User: I'm trying to understand a binding site with mixed chemistry. Oily and aromatic side chains sit beside an arginine, a glutamate and glycine-rich loops with exposed backbone, so a binder has to bury grease without leaving charges or polar groups unsatisfied. The target is the putative glutamine amidotransferase Rv2859c, and the binder is a 66-residue helical miniprotein.

Target sequence: MEEVRIQISGAQGRTARYEAAVRRAGGQPVVGFCPRPDLTCGGLLLCGGGDLAPAWYGAADRGSGPPDLDRDRSELALVRAYLSAGRPILGICRGLQVLNVALGGTLIQDLGDALRPFHQGERDLWHPICTAPGSLLHRLWGSRILINSAHHQAADRLGDGLRRTAWSEGGVTEAVEHSCLPVAAVQFHPERLDRTGEDTADGAPLFRWLTARAAG
Starting binder sequence: MRDLRKLTDAEIRRIQREIEAAVEETFAGPISSSKRTFKARWDAHDALARLWDALQEVLEENAARR

Modelled complex:
């Protein structure tokens, strides 16, 4: 039996870790850059990247970085196609934000001086997050995990059907899950997490969740 | 001990929803400014999560007895 195909949307030259994570999880990566939906794939993975244009969530620009409008348009369409098909979606970093906006949510365009230094720097920053009891992340990693962070934006109002399933101090949303659909997203970078450190989360279970749901 | 087992499944689920709300509220405030505040916040979270898990075990035991 062939490996389940996972459509991956990301940036040229920046998808290798996502591809490797999908392969280790038993899936076949199908990588595209501003791709059209390919529903021969069983699931969708949205990679990290730059900021979405604020107009997509009805906001004026208040500290968002320069957008890639073609990527925005492509990834919003991918989310809608996979949601319509009832197929699993995993969003990572930017991918959480795209998922949220596609479902009608909004973004904090910049975390500001009080929060940003704990989430964005020259290298990945590390901090704990808590997980919501009964959530996917709680089942995978327990109530508390140490994760990597590399972002200045975050989800604000959550889109339709999403609930917050992890957060850090200051109320920053670190993960969301859909109440009915096999759809989850994280603000951190599980594709960069391995089991080399005792204190860090292992990112692999989340990719295994994606491939298992996509195969079934 | 036996008091938990006298709760109905509906009552247990209600308590679990209250715990879920309390966990979210525990982190709503500003970033901890001291070691003491940090520890208290995370200890409260850990305690609430343990209670949620214990209630879940009761629900699973009840389901297994049916």
């Amino acid at each position: 039996m062939e490996e389940v195909r996972i459509q991956i949307s990301g940036a040229q030259g920046r998808t290798a870790r996502y591809e490797a994570a999908v392969r280790r999880a038993g899936g076949q990566p199908v990588v595209g850059f501003c791709p059209r939906p390919d529903l021969t794939c069983g699931g969708l993975l949205l990679c990290g990247g730059g900021d979405l244009a604020p107009a997509w969530y009805g906001a004026a620009d208040r500290g968002s970085g320069p957008p890639d409008l073609d990527r925005d348009r492509s990834e919003l369409a991918l989310v809608r196609a996979y949601l319509s098909a009832g197929r699993p979606i995993l969003g990572i970093c930017r991918g959480l934000q795209v998922l949220n906006v596609a479902l009608g949510g909004t973004l904090i365009q910049d975390l500001g001086d009080a929060l940003r230094p704990f989430h964005q720097g020259e290298r990945d920053l590390w901090h704990p997050i808590c997980t919501a009891p009964g959530s996917l992340l709680h089942r995978l990693w327990g109530s508390r995990i140490l994760i990597n962070s590399a972002h200045h934006q975050a989800a604000d109002r959550l889109g339709d059907g999403l609930r917050r399933t992890a957060w850090s101090e200051g109320g920053v949303t670190e993960a969301v899950e859909h109440s009915c659909l096999p759809v989850a997203a994280v603000q951190f970078h599980p594709e960069r997490l391995d089991r080399t450190g005792e204190d860090t989360a292992d990112g692999a279970p989340l990719f295994r969740w994606l491939t298992a749901r996509a195969a079934g | 001990m036996r008091d938990l087992r006298k709760l109905t499944d509906a009552e247990i689920r209600r308590i679990q929803r209250e715990i879920e709300a309390a966990v979210e509220e525990t982190f709503a405030g500003p970033i901890s400014s001291s070691k003491r505040t940090f520890k208290a916040r995370w200890d409260a979270h850990d305690a609430l999560a343990r209670l949620w898990d214990a209630l879940q075990e009761v629900l699973e035991e009840n389901a297994a007895r049916r």

How should we judge changes to it?

Model: One mutant at a time, each against the reference, meaning the best design so far. A mutant replaces the reference only if it is predicted to bind better. All the structures and binding effects here are computed by a structure prediction model, and none has been measured in a laboratory.

In the starting model, two binder helices and the loop between them face the target. Helix 1 places Val23, Glu24 and Phe27 near the target's Trp167. The loop, including Ile31 and Ser32, runs past the target's Glu169. Helix 2 brings Trp42, His45 and Asp46 towards the target's Cys130, Ser143 and Arg144.

User: What's the likely effect of Ile31→Pro + His45→Tyr, one substitution in the loop and one in helix 2?

Model: Likely no real change, so the reference stays as it is. Pro31 keeps Ile31's contacts with the target's Leu115, Phe118 and Glu169. Tyr45 still touches the target's Cys130 and Ser143, and its side chain now hydrogen-bonds to the backbone of Thr131 as well as Ser143. Meanwhile the binder's Trp42 loses a backbone hydrogen bond to the target's Arg144. The gain and the loss may roughly cancel.

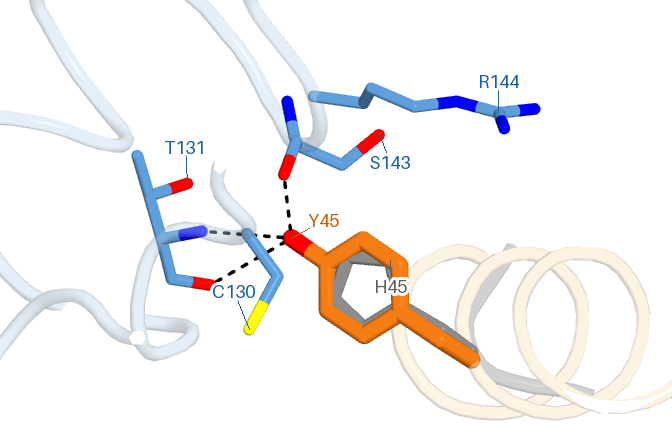
Close-up of His45→Tyr, with the old side chain in gray, the new one in orange and the target's Cys130, Thr131, Ser143 and Arg144 in blue. Only one of the repeated predictions is pictured each time, with dashes for its possible hydrogen bonds; the description keeps to bonds found in a majority of the models.

User: Asp53 sits in helix 2 and hydrogen-bonds to the target's His138. Is this binder a worse binder after Asp53→His than the reference is?

Model: No, it is predicted to bind far better, and it becomes the reference. The local contacts don't explain why, since His53 has no steady contact with the target and the bond to His138 is gone. The visible gains are in the loop: Ile31 reaches the target's Val172, Ser32 pairs backbone to backbone with Gly170, and Ser33 rests against Ala114. In exchange, Ile31 and Ser32 give up their contacts with the target's Glu169. How a change at position 53 would bring this about is unclear.

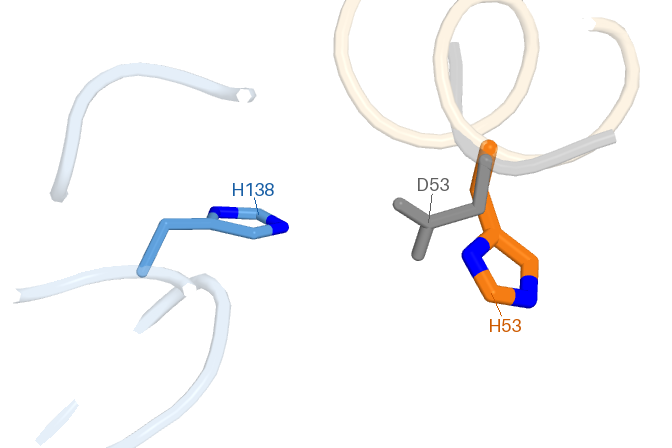
Close-up of Asp53→His beside the target's His138.

User: Back to position 45, where the reference has His. If His45→Asn were made, would you call the result a stronger or weaker binder?

Model: Weaker, by a large predicted margin, so the reference is kept. His45 lies against the target's Cys130 and Ser143 and hydrogen-bonds to the backbone of Thr131. Asn45 keeps that hydrogen bond but loses both packing contacts, and the binder's Ser33 also comes away from the target's Ala114 and Leu115. A likely reason is that asparagine is smaller than histidine and has no aromatic ring to cover this surface.

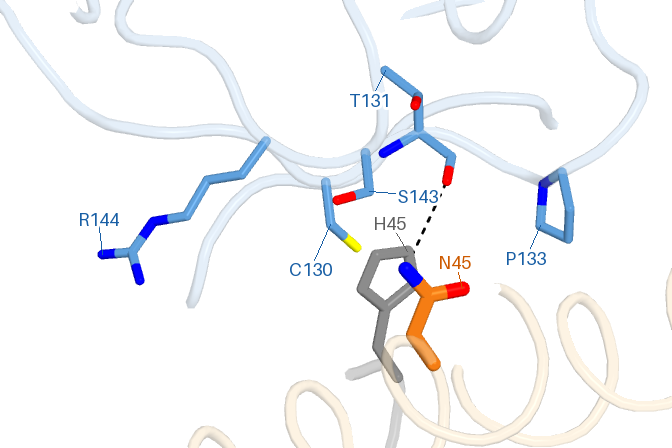
Close-up of His45→Asn with the target's Cys130, Thr131, Pro133, Ser143 and Arg144.

User: Claim: the Ile31→Ala mutant is a better binder than the reference. Agree or disagree?

Model: Disagree; it is predicted to bind far worse, and the reference doesn't change. In the reference, Ile31 nestles among the target's Ile108, Leu115 and Val172, all nonpolar. With Ala31 the model no longer places the binder with any confidence, so there are no new contacts to read. The probable cause is lost bulk, as alanine offers much less oily surface to that pocket.

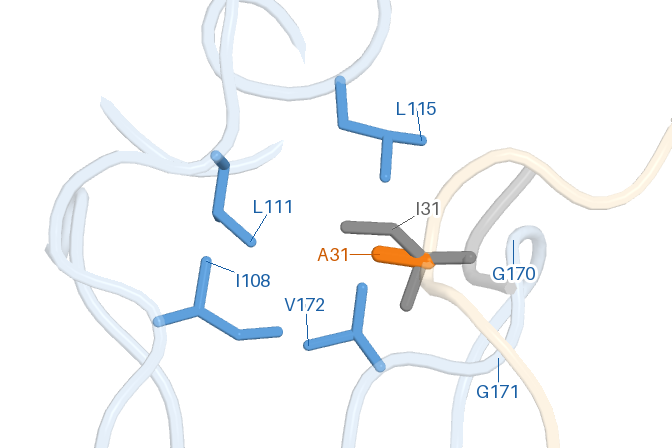
Close-up of Ile31→Ala with the target's Ile108, Leu111, Leu115, Gly170, Gly171 and Val172.

User: What's the likely effect of Ser33→Glu, in the same loop?

Model: Likely a loss in binding, a plain one rather than a collapse, and the substitution is dropped. Ser33 sits against the target's Ala114 and Leu115, whereas Glu33 only grazes them. Glutamate is larger and charged, and these two neighbours offer nothing to balance that charge, which probably accounts for the drop.

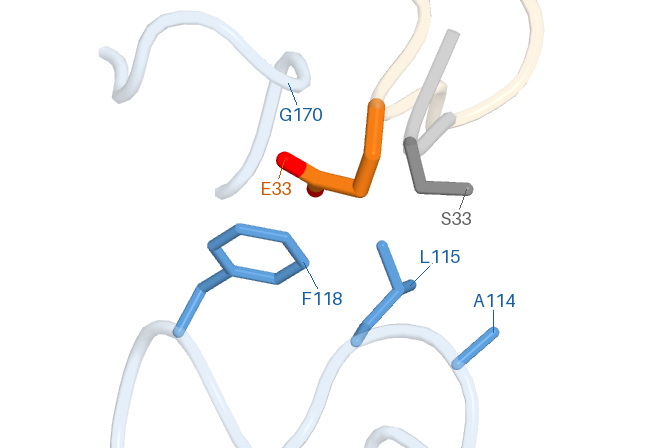
Close-up of Ser33→Glu with the target's Ala114, Leu115, Phe118 and Gly170.

User: Now four together: Glu24→Leu + Phe38→Trp + His45→Tyr + Asp46→Asn. Is this binder a worse binder after them than the reference is?

Model: Yes, it is predicted to bind far worse, and the reference stands. Before the change, Glu24 touches the target's Trp167, Phe38 covers Glu169 and Gly170, His45 holds Cys130, Ser143 and the backbone of Thr131, and Asp46 lies loosely near Arg144. Afterwards the model finds no dependable way to dock the binder. Two of the substitutions, at 24 and 46, remove a negative charge, but with four changes at once the blame can't be assigned.

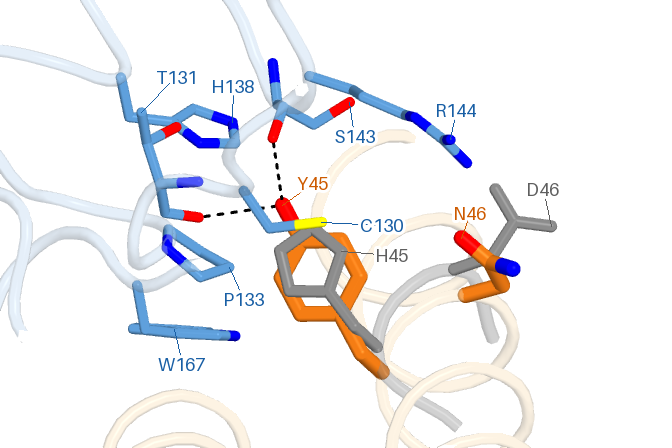
Close-up of His45→Tyr and Asp46→Asn with the target's Cys130, Thr131, Pro133, His138, Ser143, Arg144 and Trp167.

User: If Ile31→Pro + Phe38→Asn + Trp42→Ile were made, would you call the result a stronger or weaker binder?

Model: Stronger, by a plain predicted margin, and all three carry forward. Pro31 keeps Ile31's contacts with the target's Ile108, Leu115 and Val172 and adds Gly171. Asn38 still touches Glu169 but leaves Gly170. Ile42 gives up most of what Trp42 held, including the target's Pro128, Ile129 and Cys130, and keeps only Glu169. Over the same change, the binder's Asp46 forms a salt bridge with the target's Arg144. That pairing of opposite charges may help make up for the lost packing, though the three substitutions can't be separated.

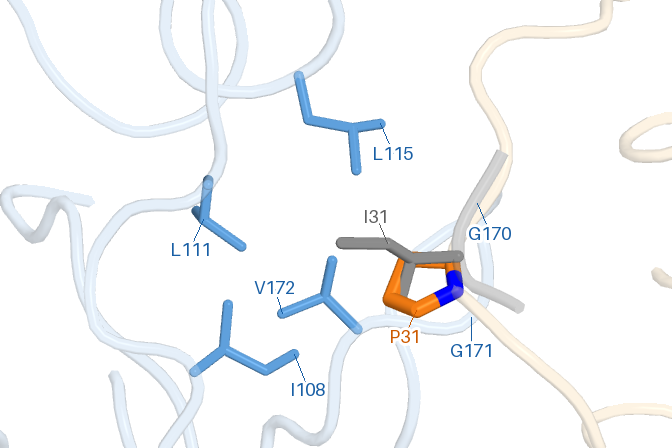
Close-up of Ile31→Pro with the target's Ile108, Leu111, Leu115, Gly170, Gly171 and Val172.

User: Claim: the Val23→Phe + Glu24→Gln + Ser32→Leu + Ile42→Arg mutant is a better binder than the reference. Agree or disagree?

Model: Disagree; it is predicted to bind far worse, and none of the four is kept. In the reference, Val23 touches the target's Pro133 and Trp167, Glu24 touches Trp167, Ser32 pairs through its backbone with Gly170, and Ile42 lies on Glu169. The mutant gives no reliable pose, so none of these contacts can be confirmed. Nothing here shows which substitution does the damage.

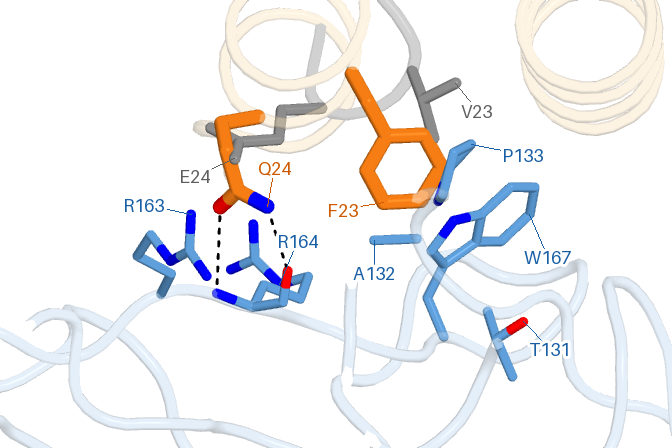
Close-up of Val23→Phe and Glu24→Gln with the target's Thr131, Ala132, Pro133, Arg163, Arg164 and Trp167.

User: What's the likely effect of Glu24→Ile on its own?

Model: Likely a loss in binding, and a large one, so Glu24 stays. Its listed contact in the reference is with the target's Trp167, and in the starting design it also formed a salt bridge with Arg164. With Ile24, the model can't settle on a pose. Isoleucine could still offer oily contact, so the missing negative charge beside a positive region of the target is the likelier problem.

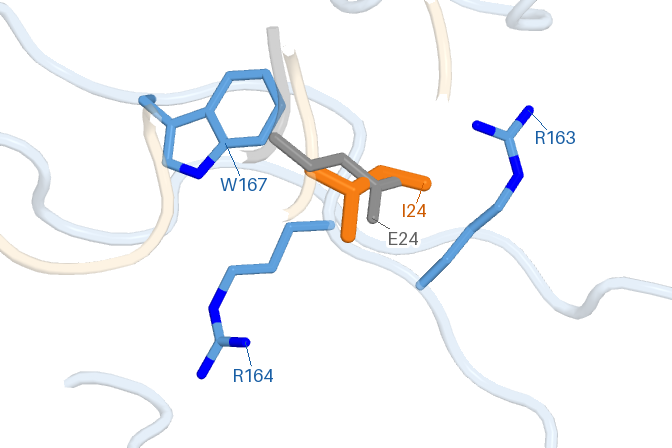
Close-up of Glu24→Ile, laid onto the reference's pose, with the target's Arg163, Arg164 and Trp167.

User: Is this binder a worse binder after Lys35→Pro + His45→Tyr than the reference is? Lys35 is in helix 2 and has no steady contact with the target.

Model: No, it is predicted to bind better, by a plain margin, and both substitutions join the reference. Pro35 makes no steady contact either. Tyr45 keeps the target's Cys130 and Ser143, adds Thr131 and Arg144, and hydrogen-bonds through its side chain to the backbone of both Thr131 and Ser143. The binder's Glu20 also gains contact with Pro133. Tyrosine's larger ring and its hydroxyl suit a surface that is part oily, part polar, but Pro35 may contribute too, and the earlier pairing of Tyr45 with Pro31 made no real difference.

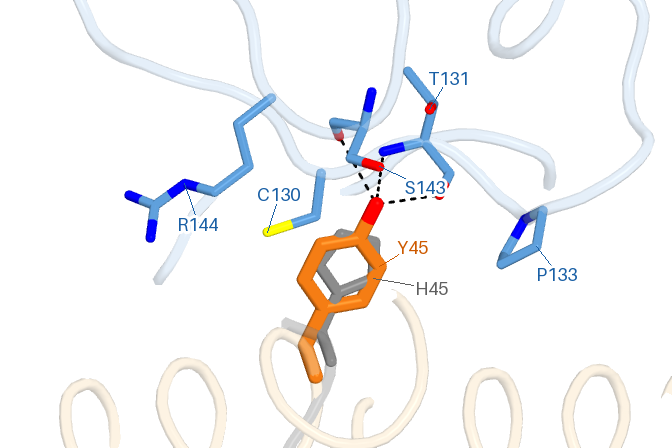
Close-up of His45→Tyr with the target's Cys130, Thr131, Pro133, Ser143 and Arg144.

User: If Glu20→Trp + Phe27→Asp + Arg41→Phe were made, would you call the result a stronger or weaker binder?

Model: Weaker, by a large predicted margin, and the reference is unchanged. Glu20 touches the target's Pro133, Phe27 lies against Cys130 and Trp167, and Arg41 hydrogen-bonds to the backbone of Gly170. The mutant has no pose worth trusting. Asp27 puts a charge where an aromatic ring met largely nonpolar surface, a likely source of trouble, but the other two substitutions could share the blame.

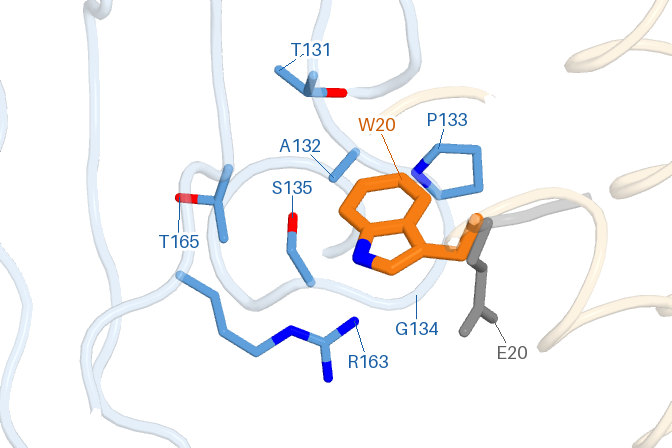
Close-up of Glu20→Trp, laid onto the reference's pose, with the target's Thr131, Ala132, Pro133, Gly134, Ser135, Arg163 and Thr165.

User: Claim: the Asp46→Leu mutant is a better binder than the reference. Agree or disagree?

Model: Disagree; it is predicted to bind far worse, and Asp46 is retained. In the reference, Asp46 forms a salt bridge with the target's Arg144. Leucine has no charge and can't replace it, which probably leaves that arginine without its partner. The model loses confidence in the whole pose, and this time only one substitution is involved.

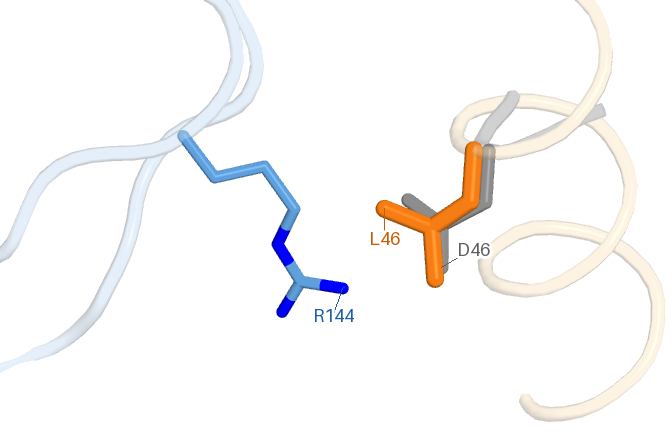
Close-up of Asp46→Leu, laid onto the reference's pose, with the target's Arg144.

User: What's the likely effect of Glu20→Trp + Pro31→Ala?

Model: Likely a loss in binding, again a large one, so neither is adopted. Glu20 touches the target's Pro133, and Pro31 sits on Gly171 and Val172. Neither contact survives in a form the model is sure of. Alanine covers less surface than proline, in keeping with the earlier failure of Ala31 in place of isoleucine, but Trp20 is changed here as well and its share is unknown.

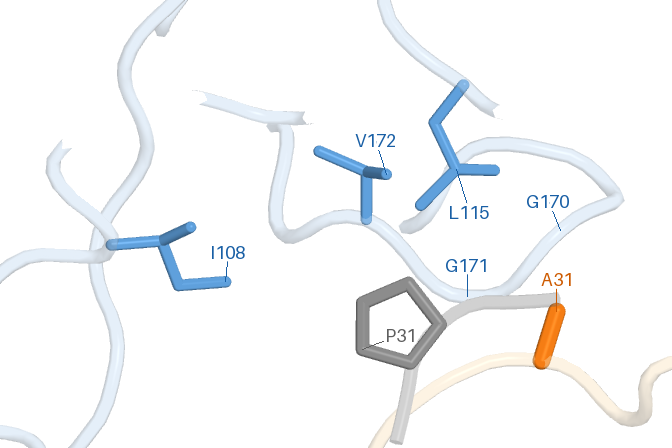
Close-up of Pro31→Ala, laid onto the reference's pose, with the target's Ile108, Leu115, Gly170, Gly171 and Val172.

User: Is this binder a worse binder after Ala10→Glu, in helix 1, than the reference is?

Model: No, it is predicted to bind about the same, and the reference keeps Ala10. Neither Ala10 nor Glu10 has a steady contact with the target, so a new charge there probably has little to act on.

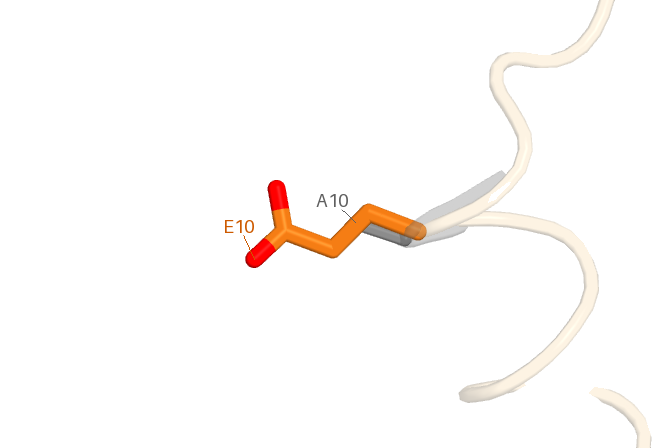
Close-up of Ala10→Glu, with no target residue close enough to be drawn.

User: If Glu20→Lys + Phe27→Trp were made, would you call the result a stronger or weaker binder?

Model: Weaker, by a large predicted margin, and both are discarded. Glu20 touches the target's Pro133, and Phe27 fits against Cys130 and Trp167. The mutant yields no convincing pose. Tryptophan is aromatic like phenylalanine but bulkier, so it may not fit the same space. Lys20 also reverses a charge, and the two effects can't be told apart.

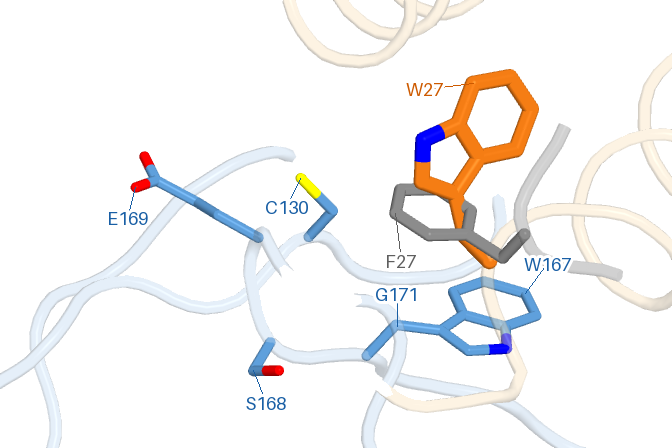
Close-up of Phe27→Trp, laid onto the reference's pose, with the target's Cys130, Trp167, Ser168, Glu169 and Gly171.

User: Claim: the Arg13→Asp + Ser33→Ala + Asn38→Lys + His53→Asp mutant is a better binder than the reference. Agree or disagree?

Model: Agree, it is predicted to bind better, by a plain margin, and it becomes the reference. Position 13 has no steady contact before or after. Ala33 keeps Ser33's contact with the target's Ala114. Lys38 stays on Glu169 and adds Gly170, and its positive charge suits that glutamate. Asp53, back to the starting residue, hydrogen-bonds to the target's His138 and Ser143, where His53 had no steady contact. The binder's Ile42 also reaches Arg144. The gain belongs to the group, as no single substitution is isolated.

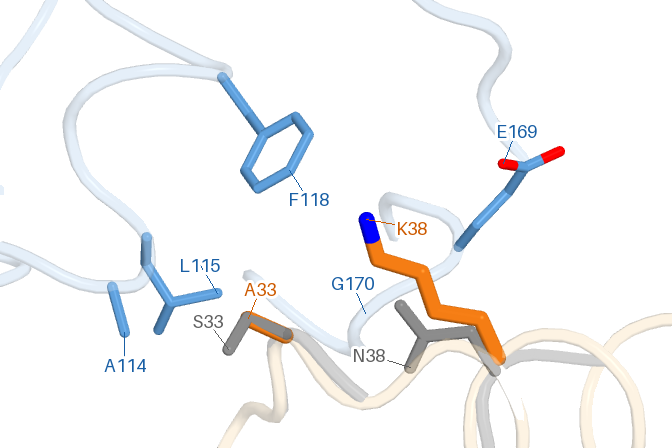
Close-up of Ser33→Ala and Asn38→Lys with the target's Ala114, Leu115, Phe118, Glu169 and Gly170.

User: What's the likely effect of Glu24→Phe?

Model: Likely a loss in binding, and a large one, so Glu24 remains. Here there are new contacts to read: Phe24 touches the target's Arg164, Trp167 and Gly171. But the binder shifts, Pro31 leaves Gly171 and Val172, and Ser32 loses its backbone pairing with Gly170. As with Ile24, the negative charge is gone, and the added aromatic contact doesn't appear to make up for it.

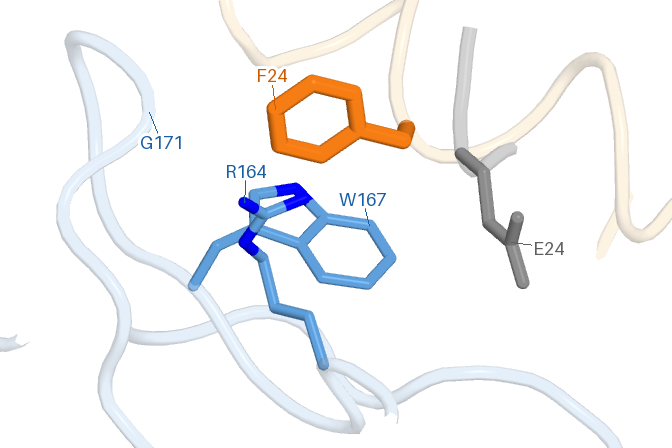
Close-up of Glu24→Phe with the target's Arg164, Trp167 and Gly171.

User: Is this binder a worse binder after Lys38→Ala + Asp53→Glu than the reference is?

Model: No, it is predicted to bind about the same, so the reference is retained. Ala38 still touches the target's Glu169 but not Gly170. Glu53 keeps the hydrogen bond to His138 and packs against it, while losing the one to Ser143. Glutamate carries the same charge as aspartate, which may be why position 53 tolerates the swap.

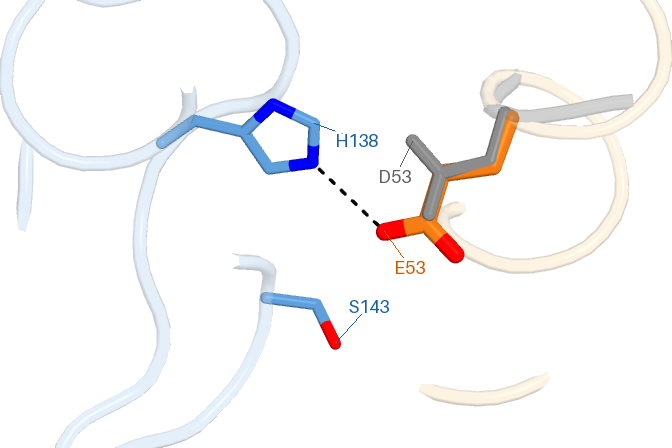
Close-up of Asp53→Glu with the target's His138 and Ser143.

User: So which design comes out on top, and what does this target want from a binder?

Model: The best is the mutant that brought in Asp13, Ala33, Lys38 and Asp53, on top of the earlier Pro31, Pro35, Ile42 and Tyr45. It is predicted to bind far better than the starting design.

Best binder sequence: MRDLRKLTDAEIDRIQREIEAAVEETFAGPPSASPRTKKARIDAYDALARLWDALQEVLEENAARR

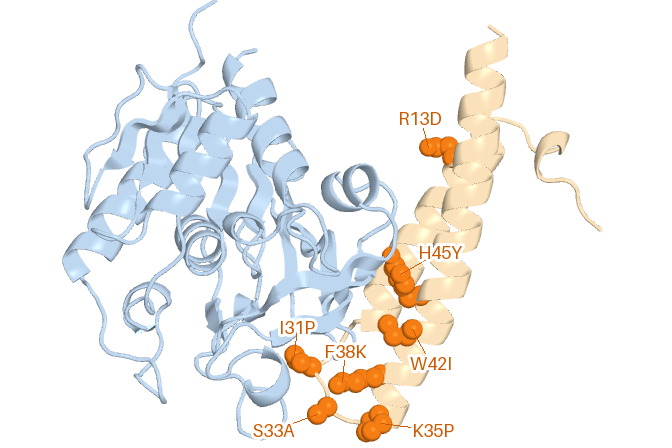
The whole final complex, with the target in pale blue, the binder in pale orange and the side chains that differ from the start as orange spheres.

On helix 1, the predictions favor a negative charge at position 24, near the target's Trp167 and Arg164. Ile and Phe each fail there alone, and Leu and Gln appear only in failing groups. Phe27 looks worth keeping against Cys130 and Trp167, though Asp and Trp were tried there only alongside other changes.

In the loop, position 31 favors a nonpolar side chain with more bulk than alanine, and both Ile and Pro serve. Position 33 favors something small, Ser or Ala, beside the target's Ala114 and Leu115, and a charged Glu is best avoided. Ser32 adds a backbone pairing with Gly170.

On helix 2, position 45 favors an aromatic side chain that can also hydrogen-bond: His works, Tyr is in the best design, and the smaller Asn fails. Asp46 should stay to pair with the target's Arg144, since Leu fails there alone. An acid at position 53 can bond to His138, but His53 also did well in an earlier reference, so that contact seems helpful rather than essential. Position 38 is tolerant: Lys suits Glu169, yet swapping it for Ala, together with Glu53, costs nothing noticeable. Ile42 belongs to the best design, but its own share is unproven.

In short, the predictions favor keeping the acids that face the target's arginines, filling the oily spots with side chains of the right size, and keeping charge away from Ala114 and Leu115.